Client: How does an antibody grip a surface where acidic side chains crowd around hydrophobic ones? The target is an MmcQ/YjbR family DNA-binding protein from Bacillales.

Target: MEDILKEYCKSLLGATYDFQVDWNADRFHVGGKIFAMLSSNQNSQKYITLKCDPVESEELQEVYKGSIIPGYHMNKTHWITVYYESDLSVEFIQKLIGCSYELIFGKLTKRMQNNIRKMGEL

Starting Fv: VH: EVQLVESGGGLVQPGRSLRLSCTTSGFTFNDYFISWFRQAPGKGLEWVGFIRNKANGGTAEYAAFVKGRFTISRDDSRSIAYLQMTSLKPEDTAVYYCSRLQPGIDYFDYWGQGTLVTVSS VL: DILMTQTPLSLSVTPGQPASISCKSSQSVDPRRVLNLLYWYLQKPGQSPQLLIYEISNRYSGVPERFSGSGSGTDFTLKIRRVEAEDVGVYYCMQLRRLRATFGQGTKVEIK

Predicted starting complex, target first:
């Protein structure tokens, strides 16, 4: 599953990748801002941390207790951590990634948004 | 080959109790939430409640009209879900269906055939 | 709880003609939220409900292309491009926000 999620993050328009050694984390950016981060906790449980609307974040955590929690390393109101070695489908997690990307993309300057759209030949 | 089969319906007097069973096969029961729905004769569909799988806490939620009268449970070793109904009222007369939902896919794709509960004196 | 209102409640259609069913929600189930939780079900006479459309516009496996869903916010539509005899039954919209389902009243579709 991890490789599938990484490939999906890479596939998003204008996505760039780095590895943060101190966090042992794979990080994905659009316009220089993180939209996804993959790592493991101290119990070797694999997770992805994503930006999320605060209302949706609260609802997701209530519905998927134990699989979705407040985001590690990030603002707990706007970020969620998803344990993807769970019953959640890969398609659902990919949707969460897409939503995180759109939220981050929407905060970029219009100039930066337009530059990224031109990469997709729109 | 996915199947859900409701059973345990019948005629019951107001104020009595009845337990419905949702017997499942053809899928990994432990990966799914189980939801109960009902349909009064000649009326529309109404959600009753659901129960999460163990991985998501194993807890149940109910529609407001239930008001503590119904309890949903599951037996993962037998792949069976239950709807325990108490303090039954004539307005609880309905065909009761169970359905499955995979967390994260979030739709009810397979439904049982239903079991009729008639609450009448 | 989110109220779902369907119109019309009954629809009589000549075979081969289009049909359109409207569903309005009392609160947004907008597709920009992660949980795009608007669904259409068909209940044929004497049968259990069957899923037609999930997440506003996606056809479930095996559903004919003549069925399409659209909408956003609080306003949603199911369209049948050319109604066939096998499409007779009651159509329900459903929202599933927080997995707490509520259904519209149903739209009975009949031939002729």
């Amino acid at each position: 599953m991890e490789d599938i999620l990484k490939e999906y993050c890479k596939s998003l328009l204008g996505a760039t990748y780095d590895f943060q050694v101190d966090w042992n984390a794979d990080r994905f950016h659009v316009g220089g801002k993180i939209f996804a981060m993959l790592s493991s906790n101290q119990n070797s449980q694999k997770y992805i941390t994503l930006k999320c609307d605060p209302v949706e974040s609260e609802e997701l955590q209530e519905v998927y207790k134990g699989s979705i929690i407040p985001g590690y390393h990030m603002n707990k109101t706007h970020w969620i951590t998803v344990y993807y070695e769970s019953d959640l489908s890969v398609e659902f997690i990919q949707k969460l990634i897409g939503c995180s990307y759109e939220l981050i993309f929407g905060k970029l300057t219009k100039r930066m948004q337009n530059n990224i759209r031109k990469m997709g030949e729109l | 080959e996915v199947q859900l089969v409701e059973s345990g319906g019948g005629l019951v007097q107001p104020g009595r109790s009845l337990r419905l069973s949702c017997t499942t096969s053809g899928f990994t029961f432990n990966d799914y939430f189980i939801s109960w729905f009902r349909q009064a004769p000649g009326k529309g569909l109404e959600w009753v409640g659901f129960i999460r799988n163990k991985a998501n806490g194993g807890t149940a939620e109910y529609a407001a009209f239930v008001k503590g009268r119904f309890t949903i449970s599951r037996d993962d070793s037998r792949s069976i879900a239950y709807l325990q109904m108490t303090s039954l009222k004539p307005e609880d007369t309905a065909v009761y269906y169970c359905s499955r939902l995979q967390p994260g896919i979030d739709y009810f794709d397979y439904w049982g055939q239903g079991t009729l509960v008639t609450v009448s004196s | 709880d989110i109220l779902m209102t369907q119109t019309p409640l009954s629809l009589s259609v000549t075979p081969g003609q289009p049909a359109s069913i409207s569903c309005k929600s009392s609160q947004s189930v907008d597709p920009r939220r992660v949980l795009n939780l608007l669904y259409w079900y068909l209940q044929k006479p004497g049968q259990s409900p069957q899923l037609l459309i999930y997440e506003i516009s996606n056809r479930y496996s095996g559903v004919p292309e003549r069925f399409s869903g659209s909408g956003s916010g609080t306003d949603f539509t199911l369209k049948i491009r050319r109604v066939e005899a096998e499409d007779v039954g009651v159509y329900y919209c459903m929202q599933l926000r927080r997995l707490r389902a509520t259904f519209g009243q149903g739209t009975k579709v009949e031939i002729k």

Consultant: It must cover the nonpolar parts while compensating the charges it takes out of water. All structures and outcomes here are model predictions, untested by experiment. HC and LC mark the binder's heavy and light chains, other residues are the target's, and numbering is sequential along each chain. The starting Fv is our first baseline.

Client: Suppose we introduce HC D31N+R52A+N56S. What happens to binding?

Consultant: It is predicted to weaken. In the baseline, HC Arg52 hydrogen-bonds to the backbone of Glu62 and Val63, while HC Asn56 touches Tyr64 and bonds to Ser67. Disturbing these may outweigh relieving repulsion between HC Asp31 and Asp87, though no reliable pose emerges.

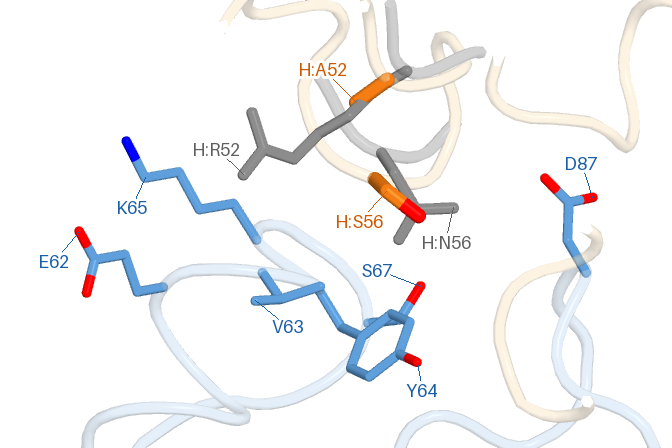
HC N56S and R52A near target Glu62, Tyr64 and Ser67, with old side chains gray, new ones orange and target residues blue. Each close-up shows one of several predicted models, with close polar atoms joined by dashes; only those that persist from model to model count as bonds in the text.

Client: How would you tag HC G104S+I105Y with LC R97L: better, worse or tie?

Consultant: Far worse, by prediction, with no dependable pose. Leucine cannot keep LC Arg97's salt bridge to Glu59. Added bulk may also disturb HC Gly104's backbone hydrogen bond to Tyr64 and HC Ile105's fit against Ser89.

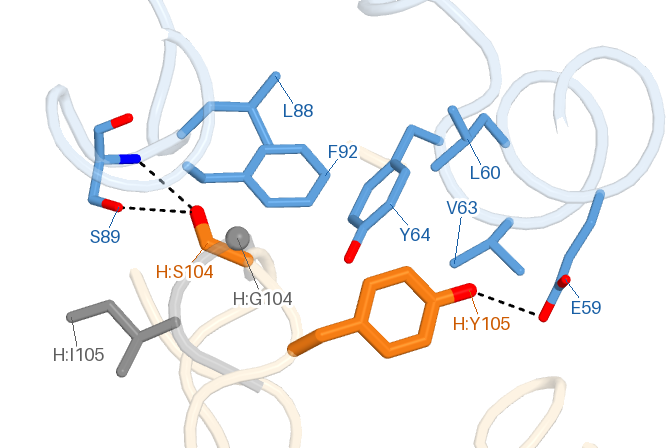
HC G104S and I105Y near target Tyr64 and Ser89.

Client: Does LC L99W cost us anything?

Consultant: Yes, much of the predicted binding. LC Leu99 rests against Val63, and tryptophan alone leaves the complex without a convincing arrangement. Its ring is probably too large there.

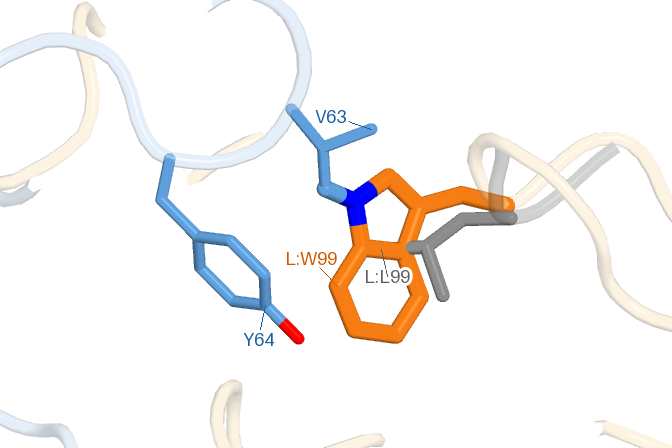
LC L99W beside target Val63 and Tyr64.

Client: True or false: LC R33M+V34Q+L35M makes a weaker binder.

Consultant: True, far weaker in the model, and its placement is uncertain. LC Arg33 normally pairs with Glu59, LC Val34 contacts Glu56, Leu96 and Cys99, and LC Leu35 covers Leu60 and Phe92. Removing a charge and putting an amide on a hydrophobic patch could both hurt.

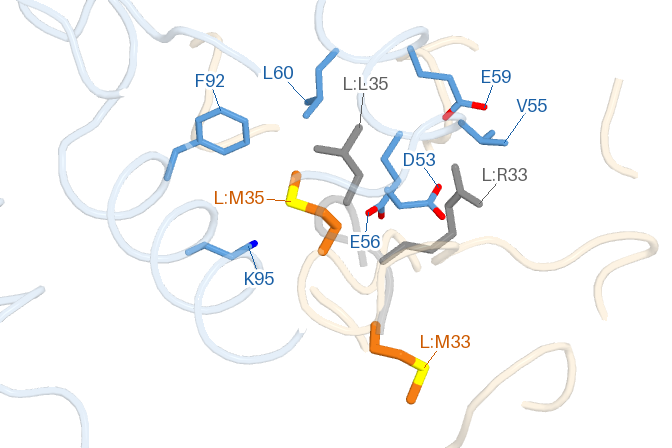
LC R33M and L35M, overlaid on the baseline pose, near target Glu59 and Phe92.

Client: Does HC N30K+P103F+D106E raise, lower or preserve binding?

Consultant: It roughly preserves predicted binding, so the baseline stays. HC Phe103 trades proline's Tyr64 contact for Leu88, and HC Gly104 loses its bond to Tyr64. HC Glu106 keeps aspartate's bond to that tyrosine and adds packing, perhaps compensating. HC Lys30 finds no lasting partner.

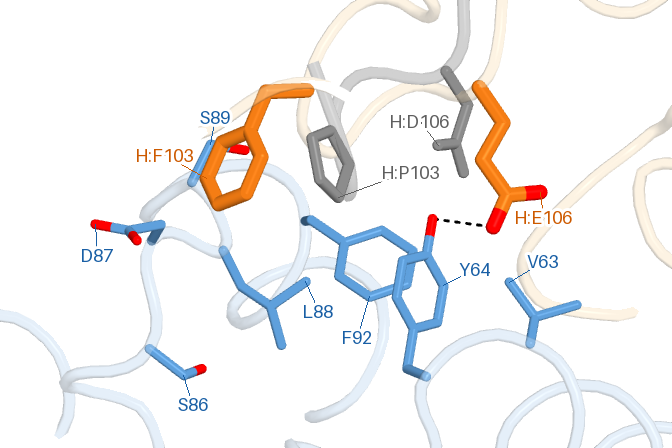
HC P103F and D106E near target Tyr64, Asp87 and Leu88.

Client: What does HC G57W+G104N with LC R33A do to affinity?

Consultant: Predicted affinity falls sharply, leaving no trustworthy pose. Alanine removes LC Arg33's bridge to Glu59, while side chains replace HC Gly57, which grazes Lys65, and HC Gly104, which bonds to Tyr64. Their effects cannot be separated.

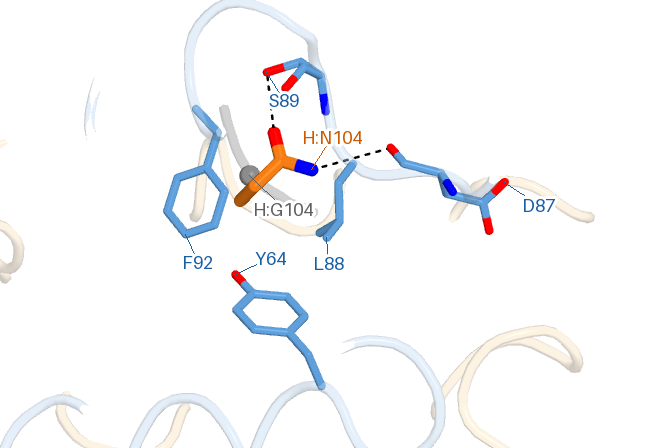
HC G104N near target Tyr64 and Phe92.

Client: Suppose we make HC D31L with LC L35V+R98Y. What follows?

Consultant: Little change is predicted, and the baseline stays. HC Leu31 replaces repulsion with packing at Asp87, while LC Val35 keeps Phe92 but loses Leu60. LC Tyr98 gives up salt bridges to Glu59 and Glu62, yet lies against both and bonds to Glu59 through its backbone. Gains and losses may cancel.

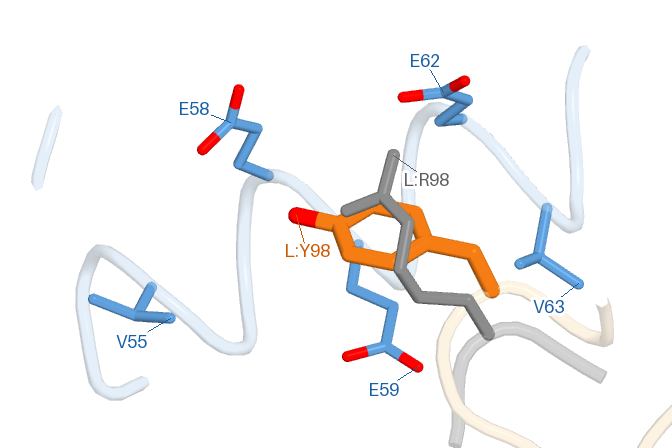
LC R98Y beside target Glu59 and Glu62.

Client: Better, worse or tie for HC R52V+Q102L with LC R33H?

Consultant: Far worse in the prediction, with no settled pose. HC Gln102 only brushes Asp87, so the likelier causes are losing HC Arg52's bonds to the target backbone and LC Arg33's pairing with Glu59.

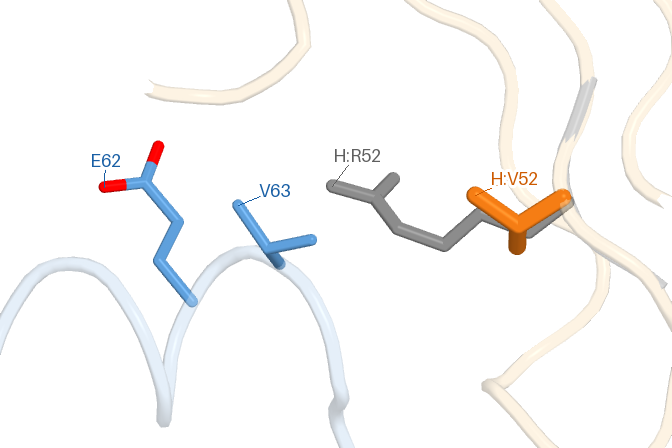
HC R52V, overlaid on the baseline pose, beside target Glu62 and Val63.

Client: Is there a cost to HC N53Q+Q102L+D106A?

Consultant: No, predicted binding about holds, and the baseline stays. Hydrogen bonds from HC Asn53 to Asp87 and HC Asp106 to Tyr64 disappear, and HC Leu102 makes no stable contact. Those two bonds appear dispensable here.

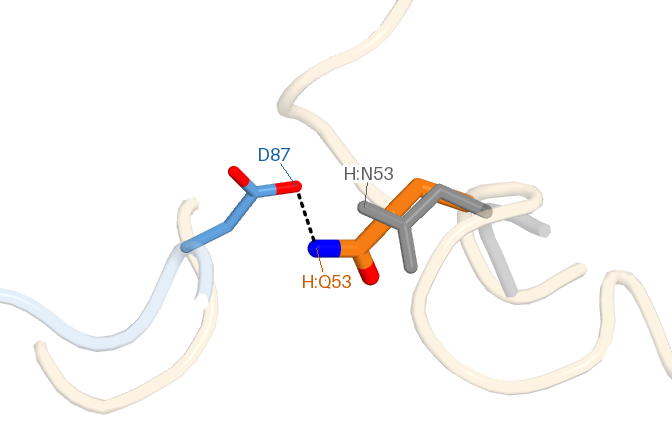
HC N53Q beside target Asp87.

Client: True or false: HC G104R with LC R33S+L35I weakens binding.

Consultant: True, a large loss is predicted, and the pose is unresolved. LC Arg33's salt bridge goes again, arginine may crowd Tyr64 where HC Gly104 sits, and isoleucine reshapes the side chain facing Leu60 and Phe92.

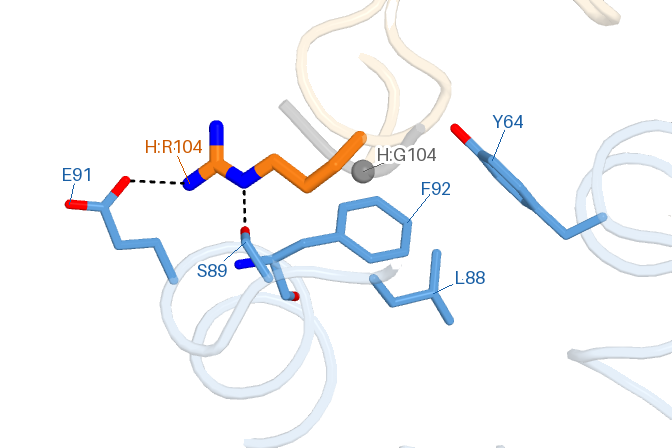
HC G104R near target Tyr64, Glu91 and Phe92.

Client: Does HC P103G raise, lower or preserve binding?

Consultant: It raises predicted binding and becomes the baseline. Proline's packing against Tyr64 and Asp87 gives way to a hydrogen bond between the backbones of HC Gly103 and Ser89. Glycine's flexibility plausibly allows that approach.

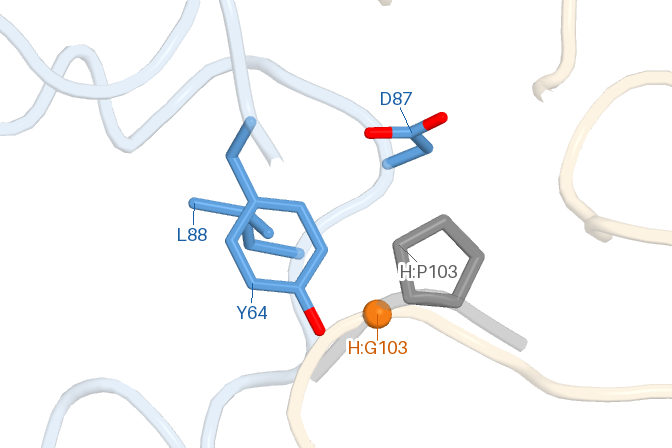
HC P103G near target Tyr64, Asp87 and Leu88.

Client: What does HC G103P with LC V34A+R98K do to affinity?

Consultant: Modelled affinity rises, and this becomes the baseline. The restored proline regains Tyr64 and Asp87. LC Ala34 still reaches Leu96 and Cys99, and its backbone bonds to Glu56. LC Lys98 bridges only to Glu62, while LC Arg33 regains Glu59; HC Asn56 loses Tyr64 and Ser67. Since glycine alone beats proline, the LC pair probably supplies the gain.

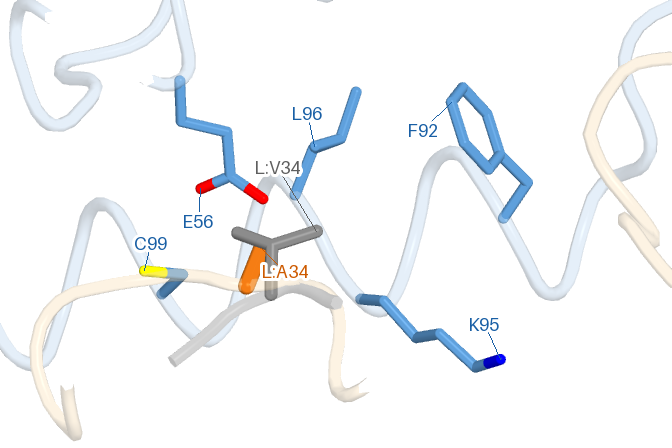
LC V34A near target Glu56, Leu96 and Cys99.

Client: Suppose LC R33K+L35F+R97F goes in. What happens?

Consultant: Binding is expected to weaken greatly, with no credible pose. Phenylalanine removes LC Arg97's bridge to Glu59, and lysine may not reproduce LC Arg33's bridges to Asp53 and Glu59. LC Phe35 also adds bulk near Phe92.

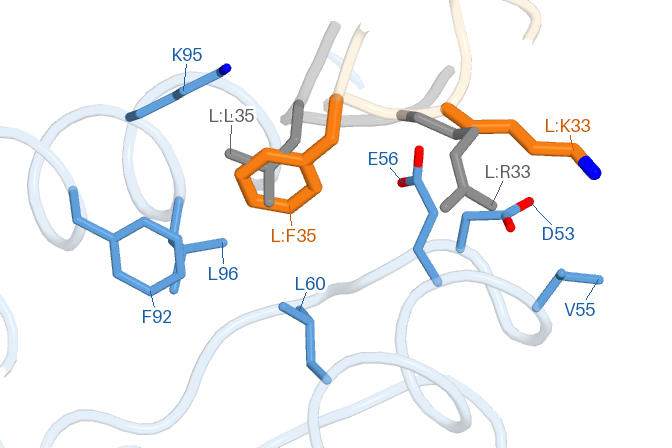
LC L35F and R33K near target Asp53, Glu56 and Phe92.

Client: And LC L35F alone: better, worse or tie?

Consultant: Worse, the model says. The ring contacts Phe92, Lys95 and Leu96, but neighboring LC Ala34 loses its Glu56 bond and its packing against Leu96 and Cys99. The larger residue seems to displace its own loop.

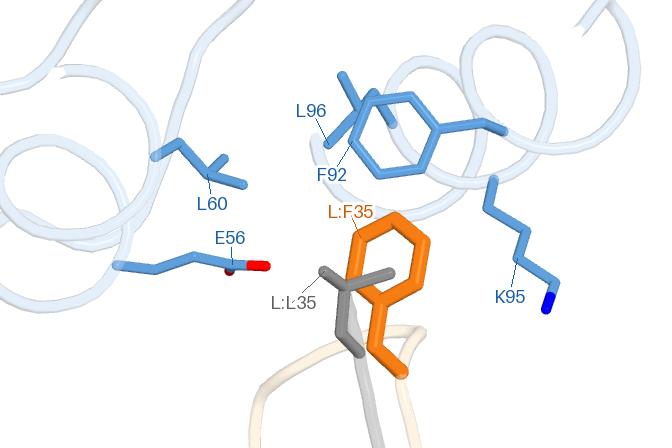
LC L35F near target Phe92, Lys95 and Leu96.

Client: Does HC N56R+G57E+I105R cost us binding?

Consultant: No, it gains predicted binding and becomes the baseline. HC Arg56 turns asparagine's hydrogen bond with Asp87 into a salt bridge, lies along Tyr64 and Lys65, and bonds to Ser67 and the Lys65 backbone. HC Arg105 pairs with Glu91, where isoleucine only skims Ser89. HC Glu57 has no consistent partner, so the arginines are the likely contributors, though neither is isolated.

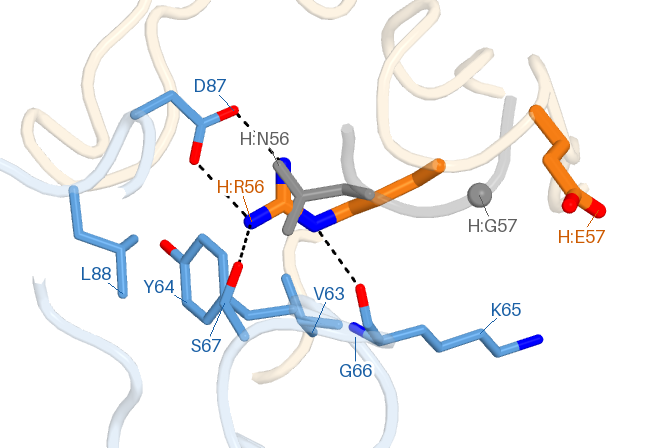
HC N56R and G57E near target Tyr64, Lys65, Ser67 and Asp87.

Client: Which design is best overall?

Consultant: That one, predicted to bind far better than the start. It carries HC N56R+G57E+I105R and LC V34A+R98K.

Final Fv: VH: EVQLVESGGGLVQPGRSLRLSCTTSGFTFNDYFISWFRQAPGKGLEWVGFIRNKAREGTAEYAAFVKGRFTISRDDSRSIAYLQMTSLKPEDTAVYYCSRLQPGRDYFDYWGQGTLVTVSS VL: DILMTQTPLSLSVTPGQPASISCKSSQSVDPRRALNLLYWYLQKPGQSPQLLIYEISNRYSGVPERFSGSGSGTDFTLKIRRVEAEDVGVYYCMQLRKLRATFGQGTKVEIK

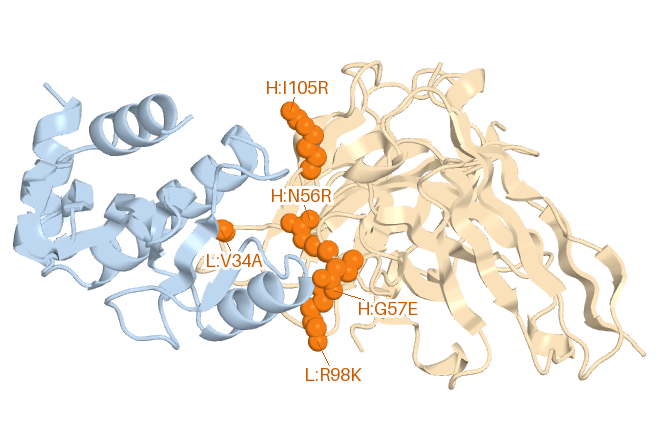
The final complex, with the target pale blue, the binder pale orange and side chains differing from the start as orange spheres.

Client: So what does this target want?

Consultant: The predictions favor positive side chains facing its acids: LC Arg33 and LC Arg97 at Glu59, HC Arg56 at Asp87, and HC Arg105 at Glu91. LC Lys98 meets Glu62, although tyrosine is tolerated there in one combination. They also favor keeping HC Arg52 against the target backbone, and modest hydrophobic residues at LC 34, 35 and 99.

They disfavor the aromatic bulk of LC Phe35 and LC Trp99, each harmful alone. Replacing HC Arg52, HC Gly104, LC Arg33 or LC Arg97 also looks risky, though that evidence comes only from combined changes.